The starting design was a 120-residue nanobody that lay across the strands and adjoining loops of its target, a DUF5640 domain-containing protein from Sphingobacteriaceae, touching it with all three CDRs and a little of the framework. All structures and binding outcomes described here were computed, not measured.

Target sequence: MKKLLTTLLVVISLISCSGDDGIADLFVPNLSNQWESNRDTFFFFTADERDVNESTLTGNEQNNLGDIHNFTGRFKDYDIEFTFLEGPEKEVKYTGKFIKDSNPLTIKVTGTNGKKLEITQRLNN

Starting design: DVQLVESGGGLVQAGGSLRLSCAASGFTFSREWVYWGRQAPGKGREWVSDISGDSSFKYYASSVKGRFTISRDNAKNTLYLQMNNLKPEDTALYYCVKDIYGRGGFLDVWGQGTQVTVSS

Co-folded model of the target and the binder:
Amino acid sequence: MKKLLTTLLVVISLISCSGDDGIADLFVPNLSNQWESNRDTFFFFTADERDVNESTLTGNEQNNLGDIHNFTGRFKDYDIEFTFLEGPEKEVKYTGKFIKDSNPLTIKVTGTNGKKLEITQRLNN
Amino acid sequence: DVQLVESGGGLVQAGGSLRLSCAASGFTFSREWVYWGRQAPGKGREWVSDISGDSSFKYYASSVKGRFTISRDNAKNTLYLQMNNLKPEDTALYYCVKDIYGRGGFLDVWGQGTQVTVSS
Repeated sequence: MKKLLTTLLVVISLISCSGDDGIADLFVPNLSNQWESNRDTFFFFTADERDVNESTLTGNEQNNLGDIHNFTGRFKDYDIEFTFLEGPEKEVKYTGKFIKDSNPLTIKVTGTNGKKLEITQRLNN
Repeated sequence: DVQLVESGGGLVQAGGSLRLSCAASGFTFSREWVYWGRQAPGKGREWVSDISGDSSFKYYASSVKGRFTISRDNAKNTLYLQMNNLKPEDTALYYCVKDIYGRGGFLDVWGQGTQVTVSS
């Protein structure tokens, strides 16, 4: 089951890869599921438009205490940014990228406060 | 090796303008976010502005928004910062930054910087 799921995710990623159809850097991210951060929090993203390479987004970060901190942002191909609306990092903007060929899909971003986030999509088992 | 070399700093009167340049090498410049930071005497480093590889995203610190313009020329592998209406509080060492995303996490590469001094 894990081999099949991993193979399916790799095939889906390759099919959505922008480099193969002659348009460099085209990428349609899959934002579904819970994501896990390198600071022991969980991330959730919602694109405002489905199945597109560029959209605004909303989302939140949740810690283990149940605090929820909302953010808004956007993505285009492999580039992503979001800004926290509330919480200890209110108004901090994170900018960076979906990491090409990562499995599970990984986001790496740097905040205007210098903090760095690695946010990894949780796979379904 | 990733290398970043800043130029264009100098002494200028308040209200004046400067254009900074950062020559980049050792990576695919056109695909990567690059940043301007600054460090004033006796203070910590401050993020100033960043830009995505194709310039679709550009962001500014509130202290410089409306006065500074970030841009890039991907054919020349060069990052720019146009600074208008300069103020004494803009006096700092300005440097460009590239984050390296690879095994073992994030690493920053910094240029040596270019000094901007704004007199009243």

Residues are numbered sequentially along each chain, not by an antibody scheme. CDR1 reached the target's Asp25, Asp79 and Lys97, CDR2 covered the strands around Lys76, Glu81 and Thr95, and CDR3 rested near Lys108 and Lys116. This design served as the initial running best.

The first candidate carried S52F, at a CDR2 serine that only grazed the target's Asp79. Its predicted affinity sank far below the running best. No reliable complex emerged, perhaps because a phenyl ring needed more room than the serine had occupied.

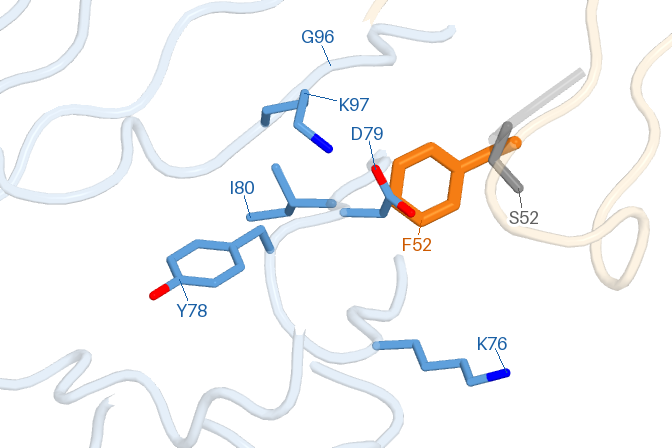
S52F overlaid on the earlier pose near target Asp79 and Lys97, with the old side chain gray, the new one orange and target residues blue. In every panel, a dashed line is a polar contact in that particular model; the text follows the consensus of the predictions, so the two can differ.

G53R replaced the neighbouring glycine, which also lay at the edge of contact with target Asp79. The prediction classed it as strongly affinity-reducing. The binder could not be placed with confidence; arginine may have been too bulky, or the loop may have needed glycine's backbone freedom.

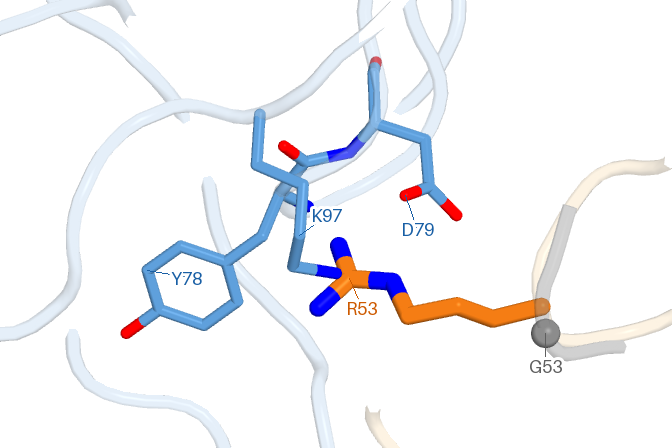
G53R overlaid on the earlier pose, with target Tyr78, Asp79 and Lys97.

Y59K changed a CDR2 tyrosine that hydrogen-bonded to target Glu81 and rested against Glu81, Lys93 and Thr95. With it, the binder was expected to grip the target far worse. Its position became uncertain. Lysine could in principle pair with the glutamate, but that apparently did not make up for losing the ring's broad surface.

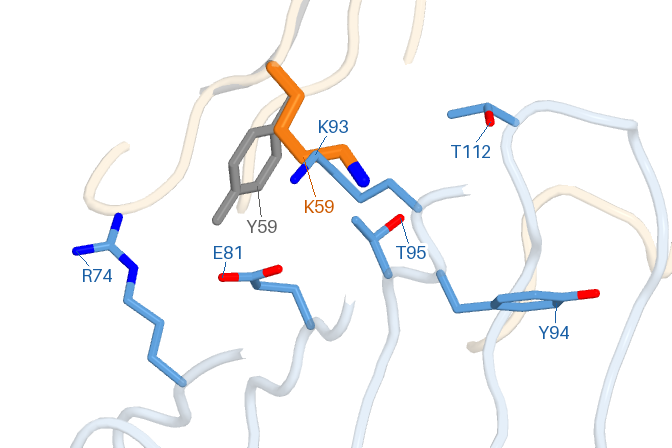
Y59K overlaid on the earlier pose, with target Glu81, Lys93 and Thr95.

F57K replaced the CDR2 ring that lay over the target's Arg74, Phe75, Lys76, Asp79 and Glu81. Introducing it sharply lowered predicted affinity and left no dependable binding arrangement. Although this patch was rich in charges, the hydrocarbon portions of its side chains probably formed a bed better suited to a ring.

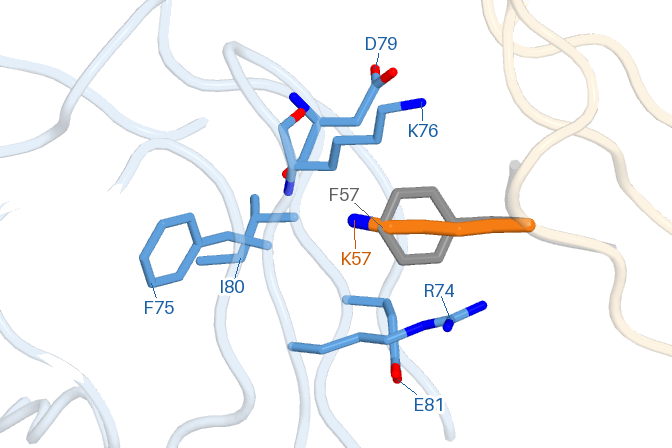
F57K overlaid on the earlier pose, with target Arg74, Lys76, Asp79 and Glu81.

F57I put a branched hydrocarbon in place of the same ring. The candidate was dropped, being predicted to bind far worse. Its contacts could not be trusted, and the loss suggested that hydrophobicity was insufficient without phenylalanine's flat shape and reach.

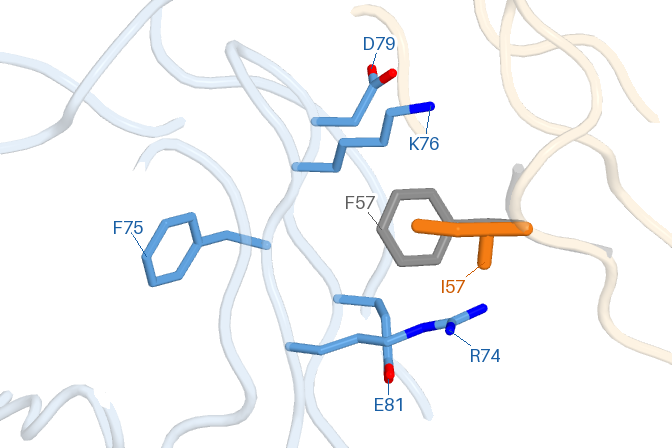
F57I overlaid on the earlier pose, with target Arg74, Phe75 and Lys76.

W33H altered CDR1, where tryptophan pressed against target Asp79, Thr95, Gly96 and Lys97 and hydrogen-bonded to Asp79 and the Gly96 backbone. Computed affinity fell far below the running best, with no well-defined complex. Histidine retained a ring capable of hydrogen bonding but was probably too small to span the same surface.

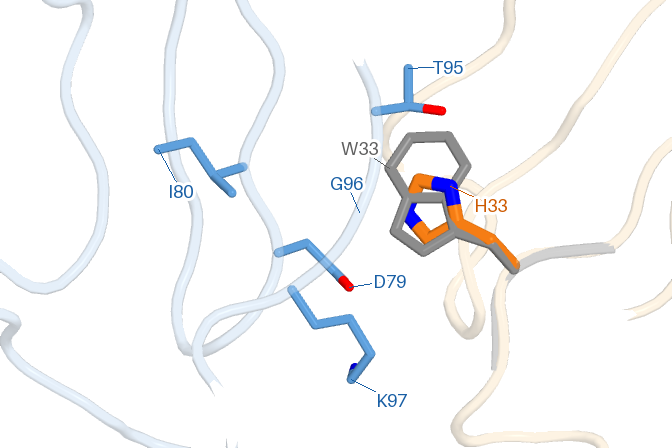
W33H overlaid on the earlier pose, with target Asp79, Thr95, Gly96 and Lys97.

D54W replaced a CDR2 aspartate that formed a salt bridge with target Lys76 while sitting near the like charge of Asp79. It was classed as strongly reducing predicted affinity. The docking was unreliable. The lost bridge and added bulk plausibly outweighed any relief from repulsion.

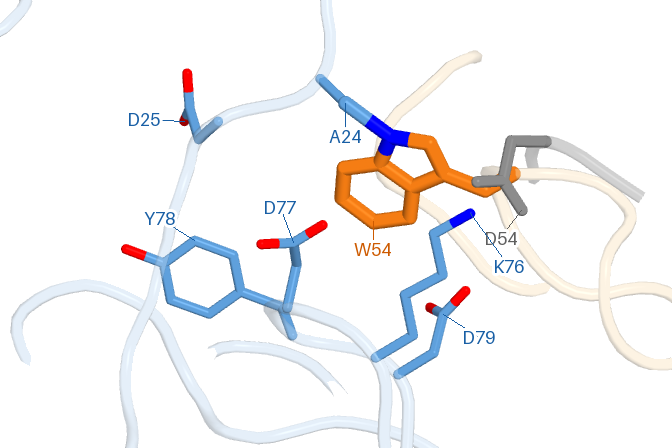
D54W with target Lys76, Asp77, Tyr78 and Asp79.

F57E brought a negative charge to the CDR2 position whose ring covered target Arg74, Lys76 and their neighbours. The modelled grip was far worse, and the binder found no convincing seat. Since lysine, isoleucine and glutamate had fared alike, the missing aromatic ring was the simplest explanation.

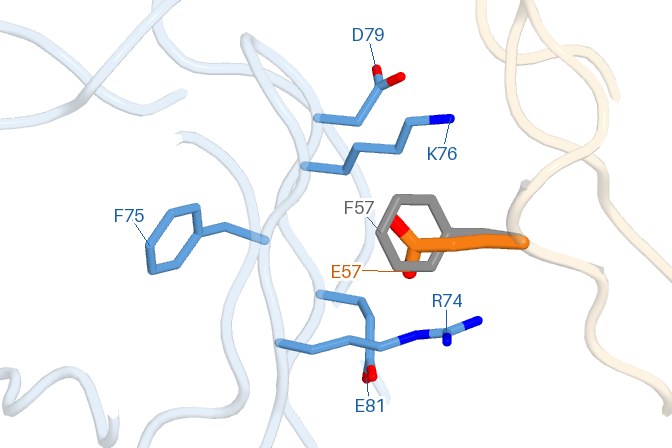
F57E overlaid on the earlier pose, with target Arg74, Lys76, Asp79 and Glu81.

F106K changed a CDR3 phenylalanine nestled against target Lys108, Lys116 and Leu117. The replacement greatly lowered expected affinity, leaving the bound geometry in doubt. It likely sacrificed packing while bringing a positive charge close to the target's lysines.

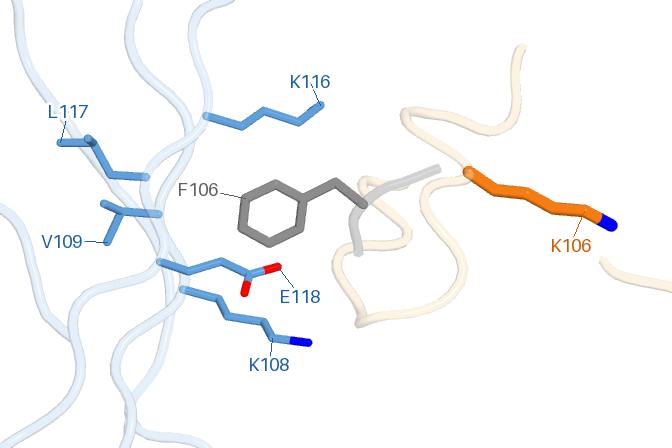
F106K overlaid on the earlier pose, with target Lys108, Lys116 and Leu117.

W33L substituted leucine for the CDR1 tryptophan that spanned target Asp79 and Thr95 through Lys97. Predicted to bind far worse, it was set aside. No credible complex was obtained. Together with the histidine result, this suggested that the site needed the full indole, with both its area and its hydrogen-bond donor.

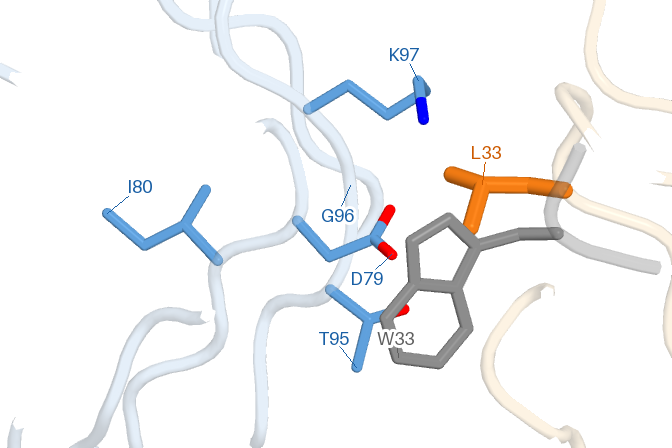
W33L overlaid on the earlier pose, with target Asp79, Thr95, Gly96 and Lys97.

D108S replaced a CDR3 aspartate that formed a salt bridge with target Lys116. Predicted affinity rose above that of the starting design, and this candidate became the running best. Ser108 hydrogen-bonded to the same lysine, while the binder's Ser56 lost its hydrogen bond to target Lys76. Because the binder's Asp99 already paired with Lys116, a neutral partner may have served at a lower cost in shedding water.

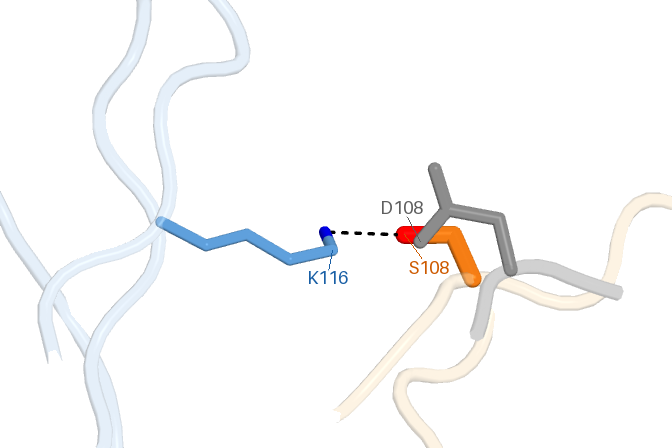
D108S with target Lys116.

Y59F, added to D108S, removed the hydroxyl from the CDR2 tyrosine that hydrogen-bonded to target Glu81. The prediction classed it as affinity-enhancing, and it was carried forward. Phe59 still lay against target Glu81, Lys93 and Thr95, and the binder's Ser56 now leaned on Lys76. Set beside Y59K, this implied that the ring mattered and the hydrogen bond was dispensable.

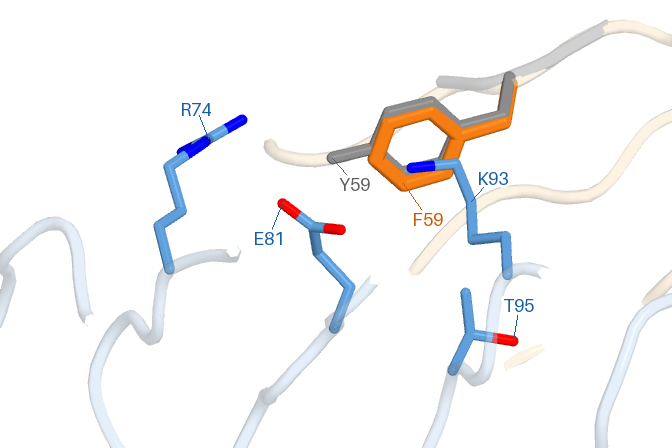
Y59F with target Glu81, Lys93 and Thr95.

G102T, made on Y59F/D108S, replaced a CDR3 glycine that had a backbone hydrogen bond with target Lys108. The binder was expected to grip about the same, so the running best stood. Thr102 made no lasting contact with the target, suggesting that the bond had contributed little or was compensated elsewhere.

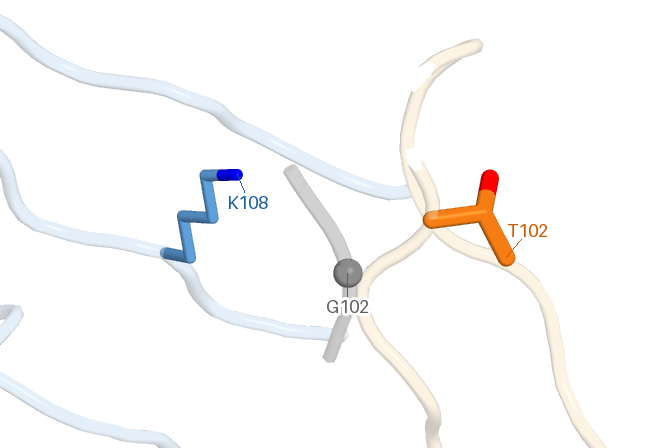
G102T with target Lys108.

L107F, also made on Y59F/D108S, enlarged a CDR3 leucine that only brushed target Lys116. Introducing it raised predicted affinity and gave a new running best. Phe107 remained only marginally in contact with Lys116. Elsewhere, the binder's Arg31 gained a salt bridge with target Asp21, and its Ser56 ceased to lean on Lys76. The local contacts did not explain the gain, although a subtle shift in the loop was possible.

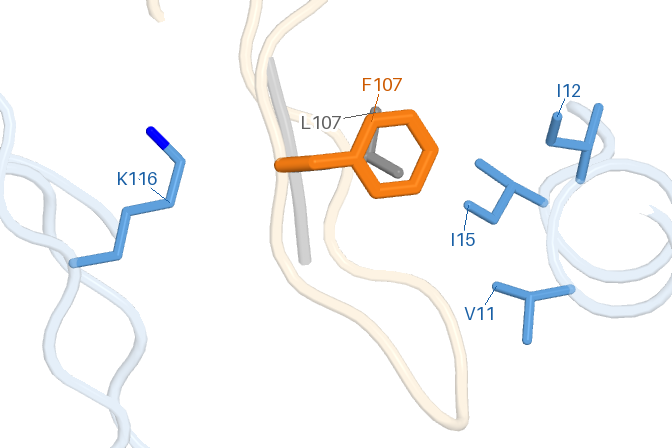
L107F with the old binder overlaid on the new pose, showing target Val11, Ile12, Ile15 and Lys116.

R31K changed that CDR1 arginine, which formed salt bridges with target Asp21 and Asp25 and a backbone hydrogen bond with Lys97. The candidate was dropped, with far worse predicted binding. Its placement was uncertain despite the conserved charge, so arginine's longer reach and forked guanidinium group probably mattered.

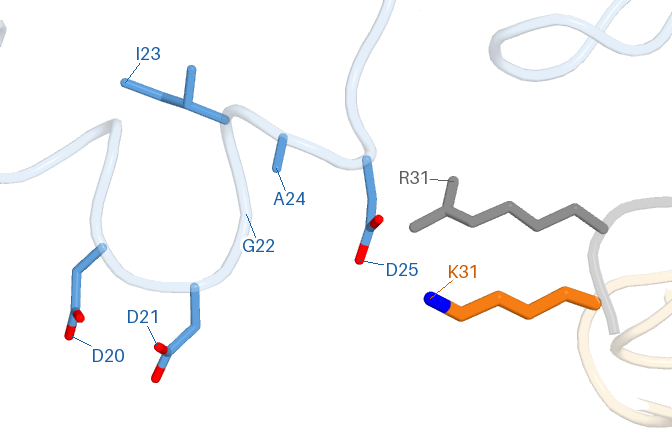
R31K with target Asp20, Asp21 and Asp25.

The best design overall was Y59F/L107F/D108S. It had a confidently modelled interface and was predicted to bind far better than the starting design.

Final design: DVQLVESGGGLVQAGGSLRLSCAASGFTFSREWVYWGRQAPGKGREWVSDISGDSSFKFYASSVKGRFTISRDNAKNTLYLQMNNLKPEDTALYYCVKDIYGRGGFFSVWGQGTQVTVSS

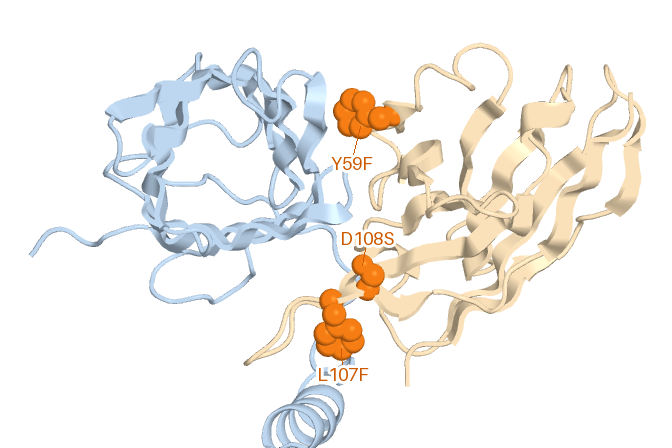
The final complex, with the target pale blue, the binder pale orange and the side chains of Y59F/L107F/D108S as orange spheres.

The predictions favored a binder that laid aromatic side chains across this target's strands: Trp33 against target Asp79 and Thr95 through Lys97, Phe57 over the patch around Arg74 and Lys76, Phe59 against Glu81, Lys93 and Thr95, and Phe106 beside Lys108 and Lys116. Around these rings they favored specific charged partners, with the binder's Arg31 facing target Asp21 and Asp25, and its Asp54 facing Lys76. At target Lys116, they preferred a neutral Ser108 to a further acid alongside the binder's Asp99. That aspartate, like the binder's Trp47, Asp50 and Tyr101, contacted the target but was never varied. Phenylalanine was preferred to leucine at binder position 107, while position 102 accepted glycine or threonine. The changes to avoid in the binder were bulky residues at positions 52 to 54, lysine in place of Arg31, and smaller or charged substitutes for the rings at 33, 57, 59 and 106, apart from trimming the hydroxyl at 59.